Student: How can a binder cover an oily patch of protein while satisfying the charged and polar groups around it? Our target is the DNA replication complex GINS protein PSF3 from Blastocystis.

Target: MDTQEEGITPLHDPNYDYYSIDNILEEDVLLKVKTVSPIPHASILRESDESGVIPAETEIELPGWIAIPLLRNHYVELVEPKQFGSQFLTQLWAEPTAVNIRFKCSSFYELGSRYAQLTQNPSLLILLLRTFLDRSQMISRVANSKFDKDNTDMLLRLTDSEQLLFQRFVSDVREERRWWSAKLSDSSYTNDQFVAKRSRTSSLVP

Starting minibinder: MKKKKKKILNEIKKVEKYLDDDDKEIKDILRRLRKLLNNDKVSRSIADFFESHSLYDALKYILKKKKKKKKKKKKK

Backbone model:
Amino acid sequence: MDTQEEGITPLHDPNYDYYSIDNILEEDVLLKVKTVSPIPHASILRESDESGVIPAETEIELPGWIAIPLLRNHYVELVEPKQFGSQFLTQLWAEPTAVNIRFKCSSFYELGSRYAQLTQNPSLLILLLRTFLDRSQMISRVANSKFDKDNTDMLLRLTDSEQLLFQRFVSDVREERRWWSAKLSDSSYTNDQFVAKRSRTSSLVP
Amino acid sequence: MKKKKKKILNEIKKVEKYLDDDDKEIKDILRRLRKLLNNDKVSRSIADFFESHSLYDALKYILKKKKKKKKKKKKK
Repeated sequence: MDTQEEGITPLHDPNYDYYSIDNILEEDVLLKVKTVSPIPHASILRESDESGVIPAETEIELPGWIAIPLLRNHYVELVEPKQFGSQFLTQLWAEPTAVNIRFKCSSFYELGSRYAQLTQNPSLLILLLRTFLDRSQMISRVANSKFDKDNTDMLLRLTDSEQLLFQRFVSDVREERRWWSAKLSDSSYTNDQFVAKRSRTSSLVP
Repeated sequence: MKKKKKKILNEIKKVEKYLDDDDKEIKDILRRLRKLLNNDKVSRSIADFFESHSLYDALKYILKKKKKKKKKKKKK
């Protein structure tokens, strides 16, 4: 009789999600915006000087936590960042696995998703999803390859999160191999039955 | 962990319901994502990546836009 309503909400801990990487990364991101009208209370943000008012049509860079409310309330307009400019996106659309995202934008997927939503741009969201799929399929293919290839060129183009994804895929492949090796060693040499039954069927990755 | 995978798969189903013939690229993306999520070797890592990098929110936004498009066009 004591299970209801109270103390159960901690299992759906929104504070844990709230303190996730999203909040930390957003805090450090500068967004270039242009003022639509004069911003009279800007001195609160620049307390050391009494400059007071930022005129209309002024390009400024603001942290995301300040810029987002101003964007929502139409006090500023977003200036297109270079990492989401048409030149970079065209390269990305053409060759998603060949573009070096690592150096261009450390939080490309998260920042891109937020930028696309702020600008109401579903096409950018589609590009992000396609880019993720193409790159994750490349990462998986390389992780399953046992040989030889120097992975350095691929790894240098990957963000830190994508490199972590690669390491997880490699770990899964190694765990599978270890399991098979232990199974063959333990079961003596009844391998004629085992080998004949296991025909190699996946030579191509779809 | 498996709840993240199921959550993403359910969102994919929701989005697919509102797609039409002009949405070939989105359909292909969702088909490929479903294929990755059904591959037991990689599904856990893919689901974790999707949640931690706001890609799940991208799916929800696409759904929202597609719902508005259909609702505006067909009001019964």

Tutor: Every structure and effect on binding here is computed, not measured. Each round mutates the baseline, the best design so far. Of the residues we discuss, those numbered above 100 are the target's; the rest are the binder's.

Student: We begin with aspartate 48 to tyrosine, phenylalanine 49 to leucine, phenylalanine 50 to alanine and isoleucine 62 to glutamine. Asp48 pairs with Arg168, both phenylalanines touch Phe132, and Ile62 meets Leu125.

Tutor: Predicted affinity falls sharply. The binder shifts, positions 48 and 50 lose steady contact, and Gln62 only grazes the target. Lost nonpolar packing probably contributes.

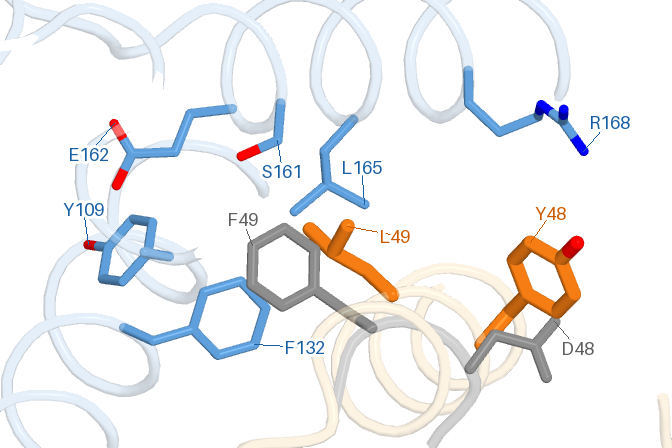
Phenylalanine 49 to leucine and aspartate 48 to tyrosine, old side chains gray and new orange, with target residues including Phe132 and Arg168 blue. These views use one predicted model apiece and draw its polar contacts as dashes; only those that persist from model to model count as bonds in the text.

Student: What about phenylalanine 50 to leucine, leucine 55 to tyrosine and alanine 58 to proline? The first two contact Leu129 and Phe132; Ala58 touches Leu125.

Tutor: The design ranks worse. Leu50 keeps only Phe132, and Tyr55 only Leu129. Proline, lacking a backbone amide hydrogen, may also distort its helix.

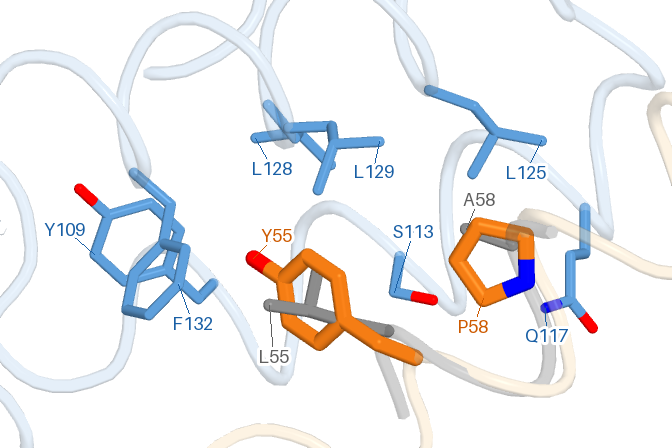
Leucine 55 to tyrosine and alanine 58 to proline near Leu125 and Leu129, old binder overlaid on the new pose.

Student: Next come arginine 32 to histidine, aspartate 48 to alanine, leucine 55 to methionine and alanine 58 to glycine. The originals contact Asp134, Arg168, Phe132 and Leu125, respectively.

Tutor: The modelled interface deteriorates greatly. Salt bridges to Asp134 and Arg168 vanish, the binder moves, and Met55 trades Phe132 for Leu128. Flexible glycine may loosen its helix too.

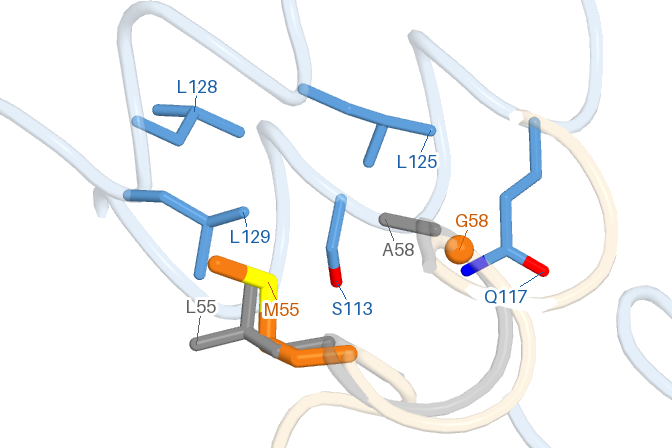
Leucine 55 to methionine and alanine 58 to glycine near Leu125 and Leu128, old binder overlaid on the new pose.

Student: And isoleucine 29 to leucine, leucine 36 to tyrosine, phenylalanine 49 to alanine and serine 52 to tryptophan? Ile29 and Leu36 share Leu133, Phe49 touches Tyr109 and Phe132, and Ser52 grazes Glu110.

Tutor: Together they are predicted to be harmless, and the baseline stays. Leu29 loses Leu129 and Ala49 loses Tyr109. Perhaps compensating, Tyr36 hydrogen-bonds to the target backbone and Trp52 reaches Leu164.

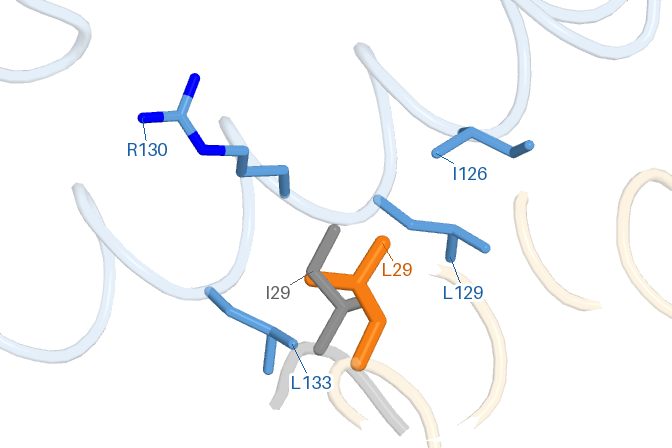
Isoleucine 29 to leucine near Leu129 and Leu133.

Student: Consider isoleucine 29 to arginine, leucine 33 to glutamine, leucine 36 to valine and aspartate 48 to histidine. The first three surround Leu133; Asp48 pairs with Arg168.

Tutor: Predicted affinity is far lower. The binder cannot be placed reliably, so its contacts are unknown. Charged arginine and polar glutamine plausibly suit the oily Leu133 patch poorly.

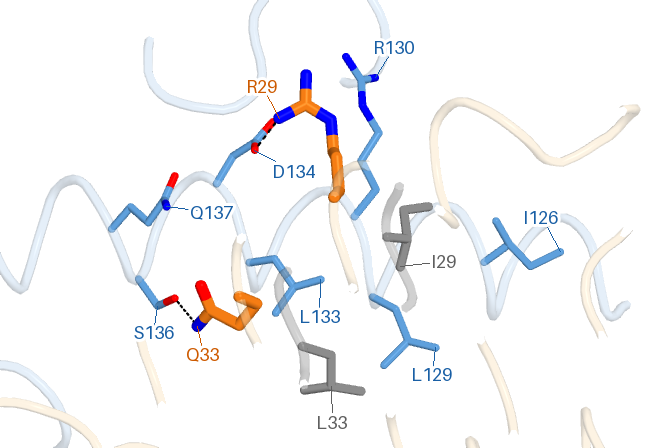
Isoleucine 29 to arginine and leucine 33 to glutamine, with Leu129 and Leu133.

Student: Then come isoleucine 46 to threonine, phenylalanine 49 to tryptophan and tyrosine 61 to valine. Ile46 and Phe49 touch Phe132; Tyr61 meets Gln117 and Leu125.

Tutor: That combination is predicted to be harmful. Trp49 hydrogen-bonds to Ser161 while His53 stops doing so, and Val61 loses Gln117. Tryptophan's larger ring may crowd His53.

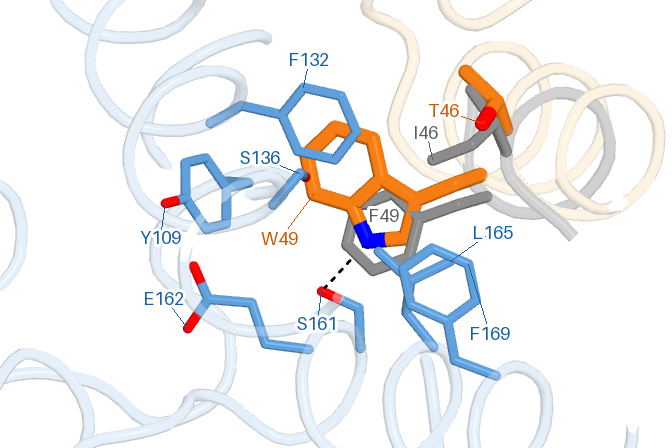
Phenylalanine 49 to tryptophan and isoleucine 46 to threonine near Phe132 and Ser161.

Student: What of lysine 41 to valine, alanine 58 to asparagine, tyrosine 61 to phenylalanine and lysine 65 to leucine? Lys41, in a loop, skims Asp172. Along the fourth helix, Ala58 and Tyr61 touch Leu125, and Lys65 meets Pro122.

Tutor: The modelled interface improves, making this the baseline. Val41 rests against Asp172, Val173 and Glu176; Asn58 hydrogen-bonds to Ser113 and Gln117; Phe61 adds Gln120; Leu65 keeps Pro122. Both packing and hydrogen bonding may contribute.

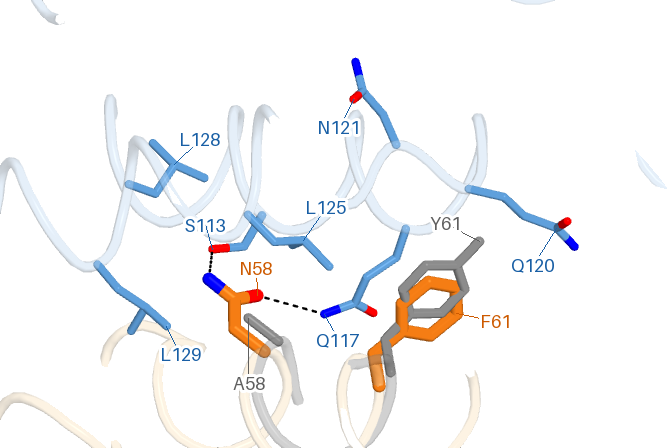
Tyrosine 61 to phenylalanine and alanine 58 to asparagine near Ser113, Gln117 and Leu125.

Student: Now arginine 32 to phenylalanine, valine 41 to tyrosine, leucine 55 to glutamate and aspartate 57 to phenylalanine. Arg32 pairs with Asp134, Val41 meets Val173, Leu55 touches Phe132, and Asp57 grazes Gln117.

Tutor: Predicted affinity falls steeply, with no dependable placement. Burying glutamate's charge among nonpolar residues is one possible cause.

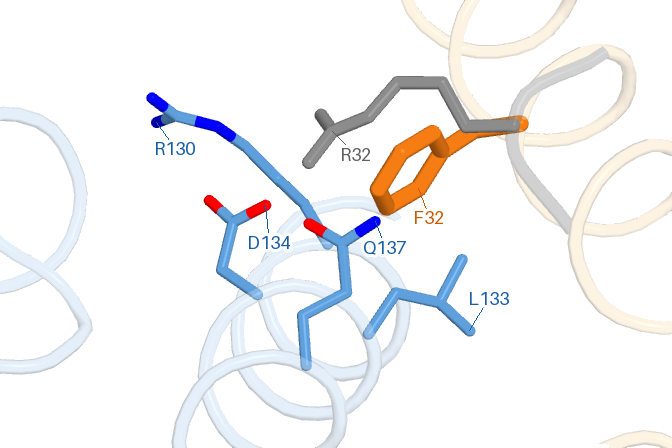
Arginine 32 to phenylalanine, with Leu133 and Asp134.

Student: And lysine 3 to glutamate, histidine 53 to asparagine and serine 54 to glycine? Lys3 lacks steady contact, His53 hydrogen-bonds to Ser161, and Ser54 skims Ser113.

Tutor: The ranking hardly changes, so the baseline stays. Asn53 preserves the hydrogen bond, which may explain why.

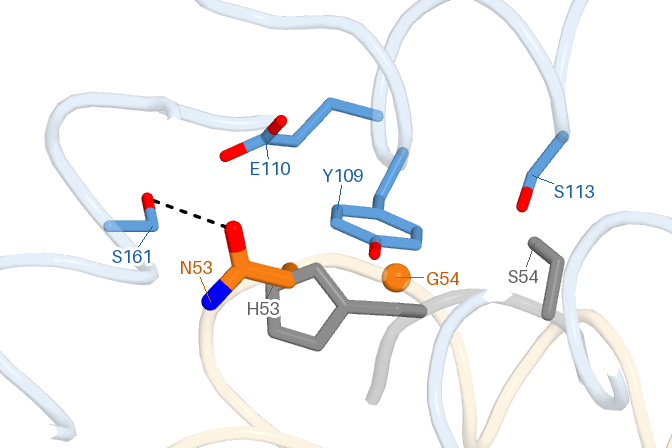
Histidine 53 to asparagine and serine 54 to glycine near Ser113 and Ser161.

Student: Suppose histidine 53 to asparagine and serine 54 to glycine accompany aspartate 48 to tryptophan and phenylalanine 50 to methionine. Asp48 pairs with Arg168; Phe50 touches Leu129 and Phe132.

Tutor: Predicted affinity rises, and all four are kept. Trp48 lies against Leu164 and Arg168, while Met50 retains Phe132. Since the repeated pair made little difference before, position 48 or 50 probably contributes.

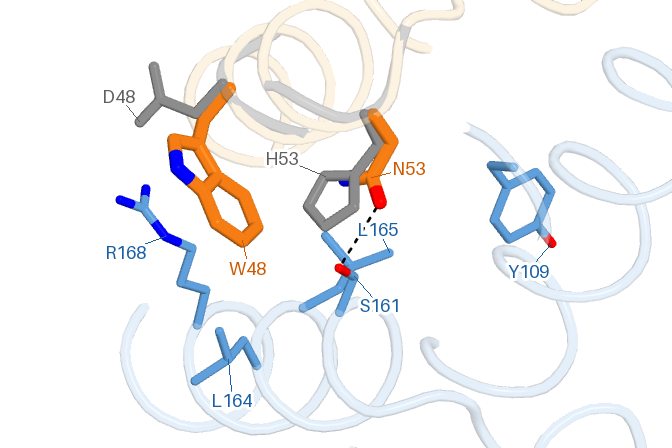
Histidine 53 to asparagine and aspartate 48 to tryptophan near Ser161 and Arg168, old binder overlaid on the new pose.

Student: Next are lysine 35 to arginine, phenylalanine 49 to histidine, leucine 55 to phenylalanine and phenylalanine 61 to leucine. Lys35 has no lasting partner, Phe49 and Leu55 share Phe132, and Phe61 meets Leu125.

Tutor: Predicted affinity is similar, and none is kept. The replacements retain most partners, suggesting comparable packing.

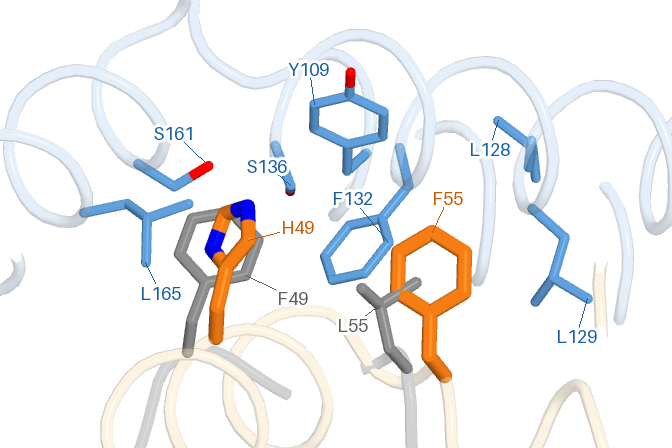
Phenylalanine 49 to histidine and leucine 55 to phenylalanine near Tyr109 and Phe132.

Student: What about arginine 32 to valine, phenylalanine 49 to leucine, aspartate 57 to asparagine and phenylalanine 61 to arginine? Arg32 pairs with Asp134, Phe49 reaches Tyr109, Asp57 grazes Gln117, and Phe61 meets Gln120.

Tutor: The modelled interface deteriorates. The binder shifts and those contacts disappear, apparently outweighing Arg61's hydrogen bond to Gln117.

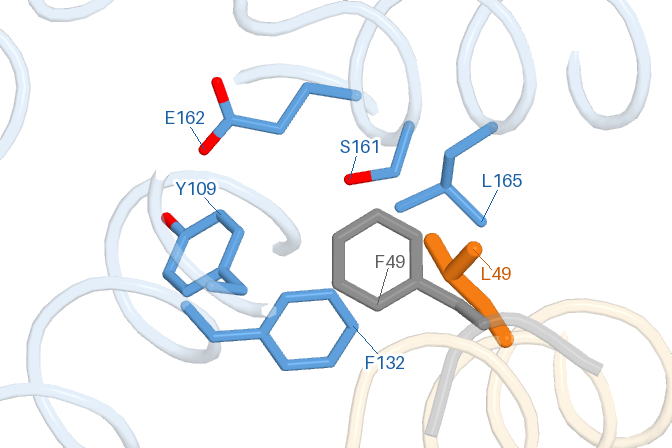
Phenylalanine 49 to leucine near Tyr109 and Phe132.

Student: And isoleucine 26 to alanine, isoleucine 46 to threonine and phenylalanine 61 to valine? The originals touch Ile126, Phe132 and Leu125, respectively.

Tutor: Together they are predicted to be helpful and join the baseline. Each smaller residue touches less, while Leu36 gains Phe132 and Asn53 gains Tyr109. The contacts offer no clear explanation.

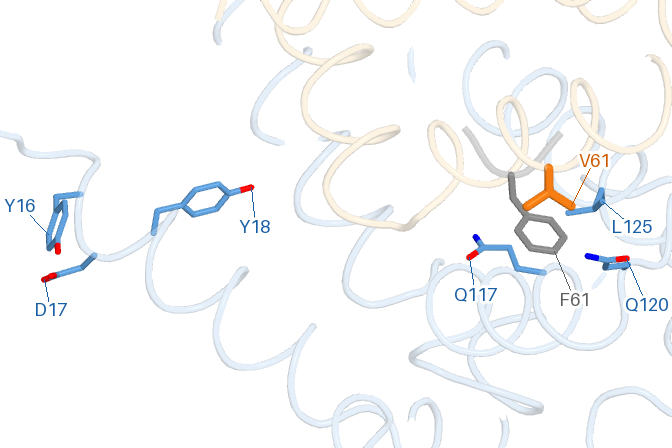
Phenylalanine 61 to valine near Gln117 and Leu125.

Student: Consider arginine 32 to lysine, lysine 35 to aspartate, leucine 36 to tyrosine and leucine 55 to tyrosine. Arg32 pairs with Asp134, Lys35 meets Pro206, and both leucines touch Phe132.

Tutor: The design ranks about level, leaving the baseline unchanged. Both tyrosines hydrogen-bond to the target backbone, perhaps offsetting the lost Asp134 and Pro206 contacts.

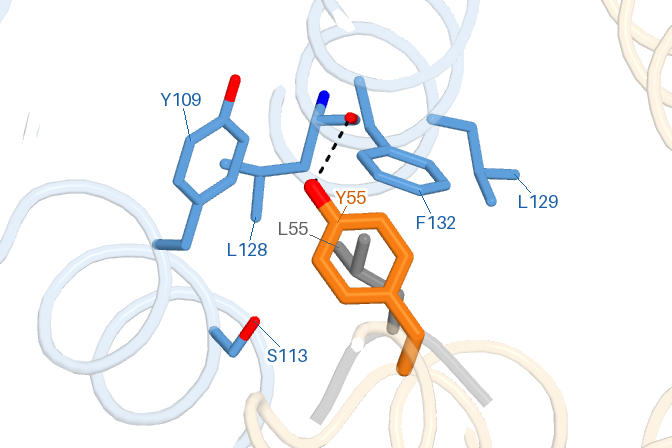
Leucine 55 to tyrosine near Leu128 and Phe132.

Student: What of lysine 35 to leucine, tryptophan 48 to isoleucine, serine 52 to histidine and asparagine 58 to serine? Lys35 meets Pro206, Trp48 covers Leu164, Ser52 skims Glu110, and Asn58 hydrogen-bonds to Ser113 and Gln117.

Tutor: Predicted affinity holds steady, and the baseline stays. Leu35 reaches Ser203, Ile48 loses Leu164, and Ser58 keeps only Gln117. Why the losses cost so little is unclear.

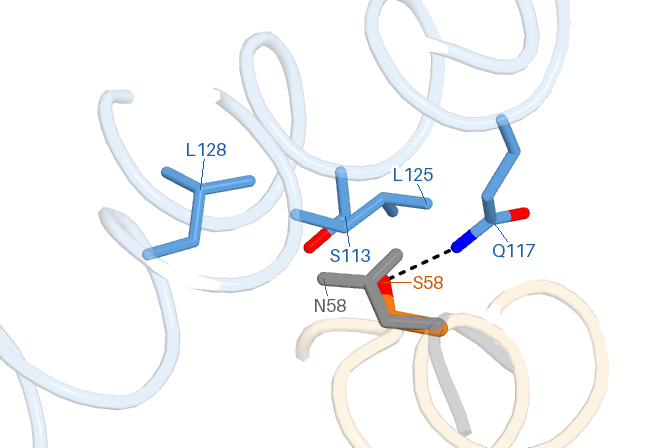
Asparagine 58 to serine near Ser113 and Gln117.

Student: Which design is best overall?

Tutor: It is the baseline with Ala26, Thr46 and Val61, which ranks far better than the start: MKKKKKKILNEIKKVEKYLDDDDKEAKDILRRLRKLLNNDVVSRSTAWFMESNGLYDNLKVILKLKKKKKKKKKKK

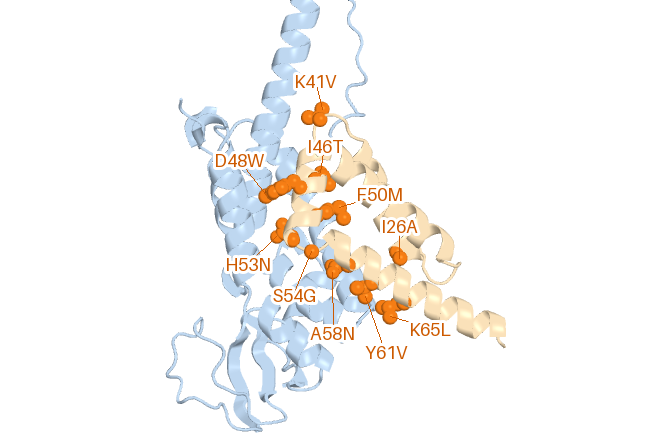
The final complex, target pale blue and binder pale orange, with changed side chains as orange spheres.

Student: So what does this target want?

Tutor: The predictions favor nonpolar residues at 29 and 33 against Leu133, substantial side chains at 49, 50 and 55 around Phe132, and nonpolar ones at 61 and 62 beside Leu125. Around them, they favor Arg32 opposite Asp134, packing from Val41 and Trp48, and hydrogen-bonding side chains at 53 and 58. Although the mutations come in groups, the predictions argue against charge at 29 or 55, proline or glycine at 58, and shrinking 49 and 50 together.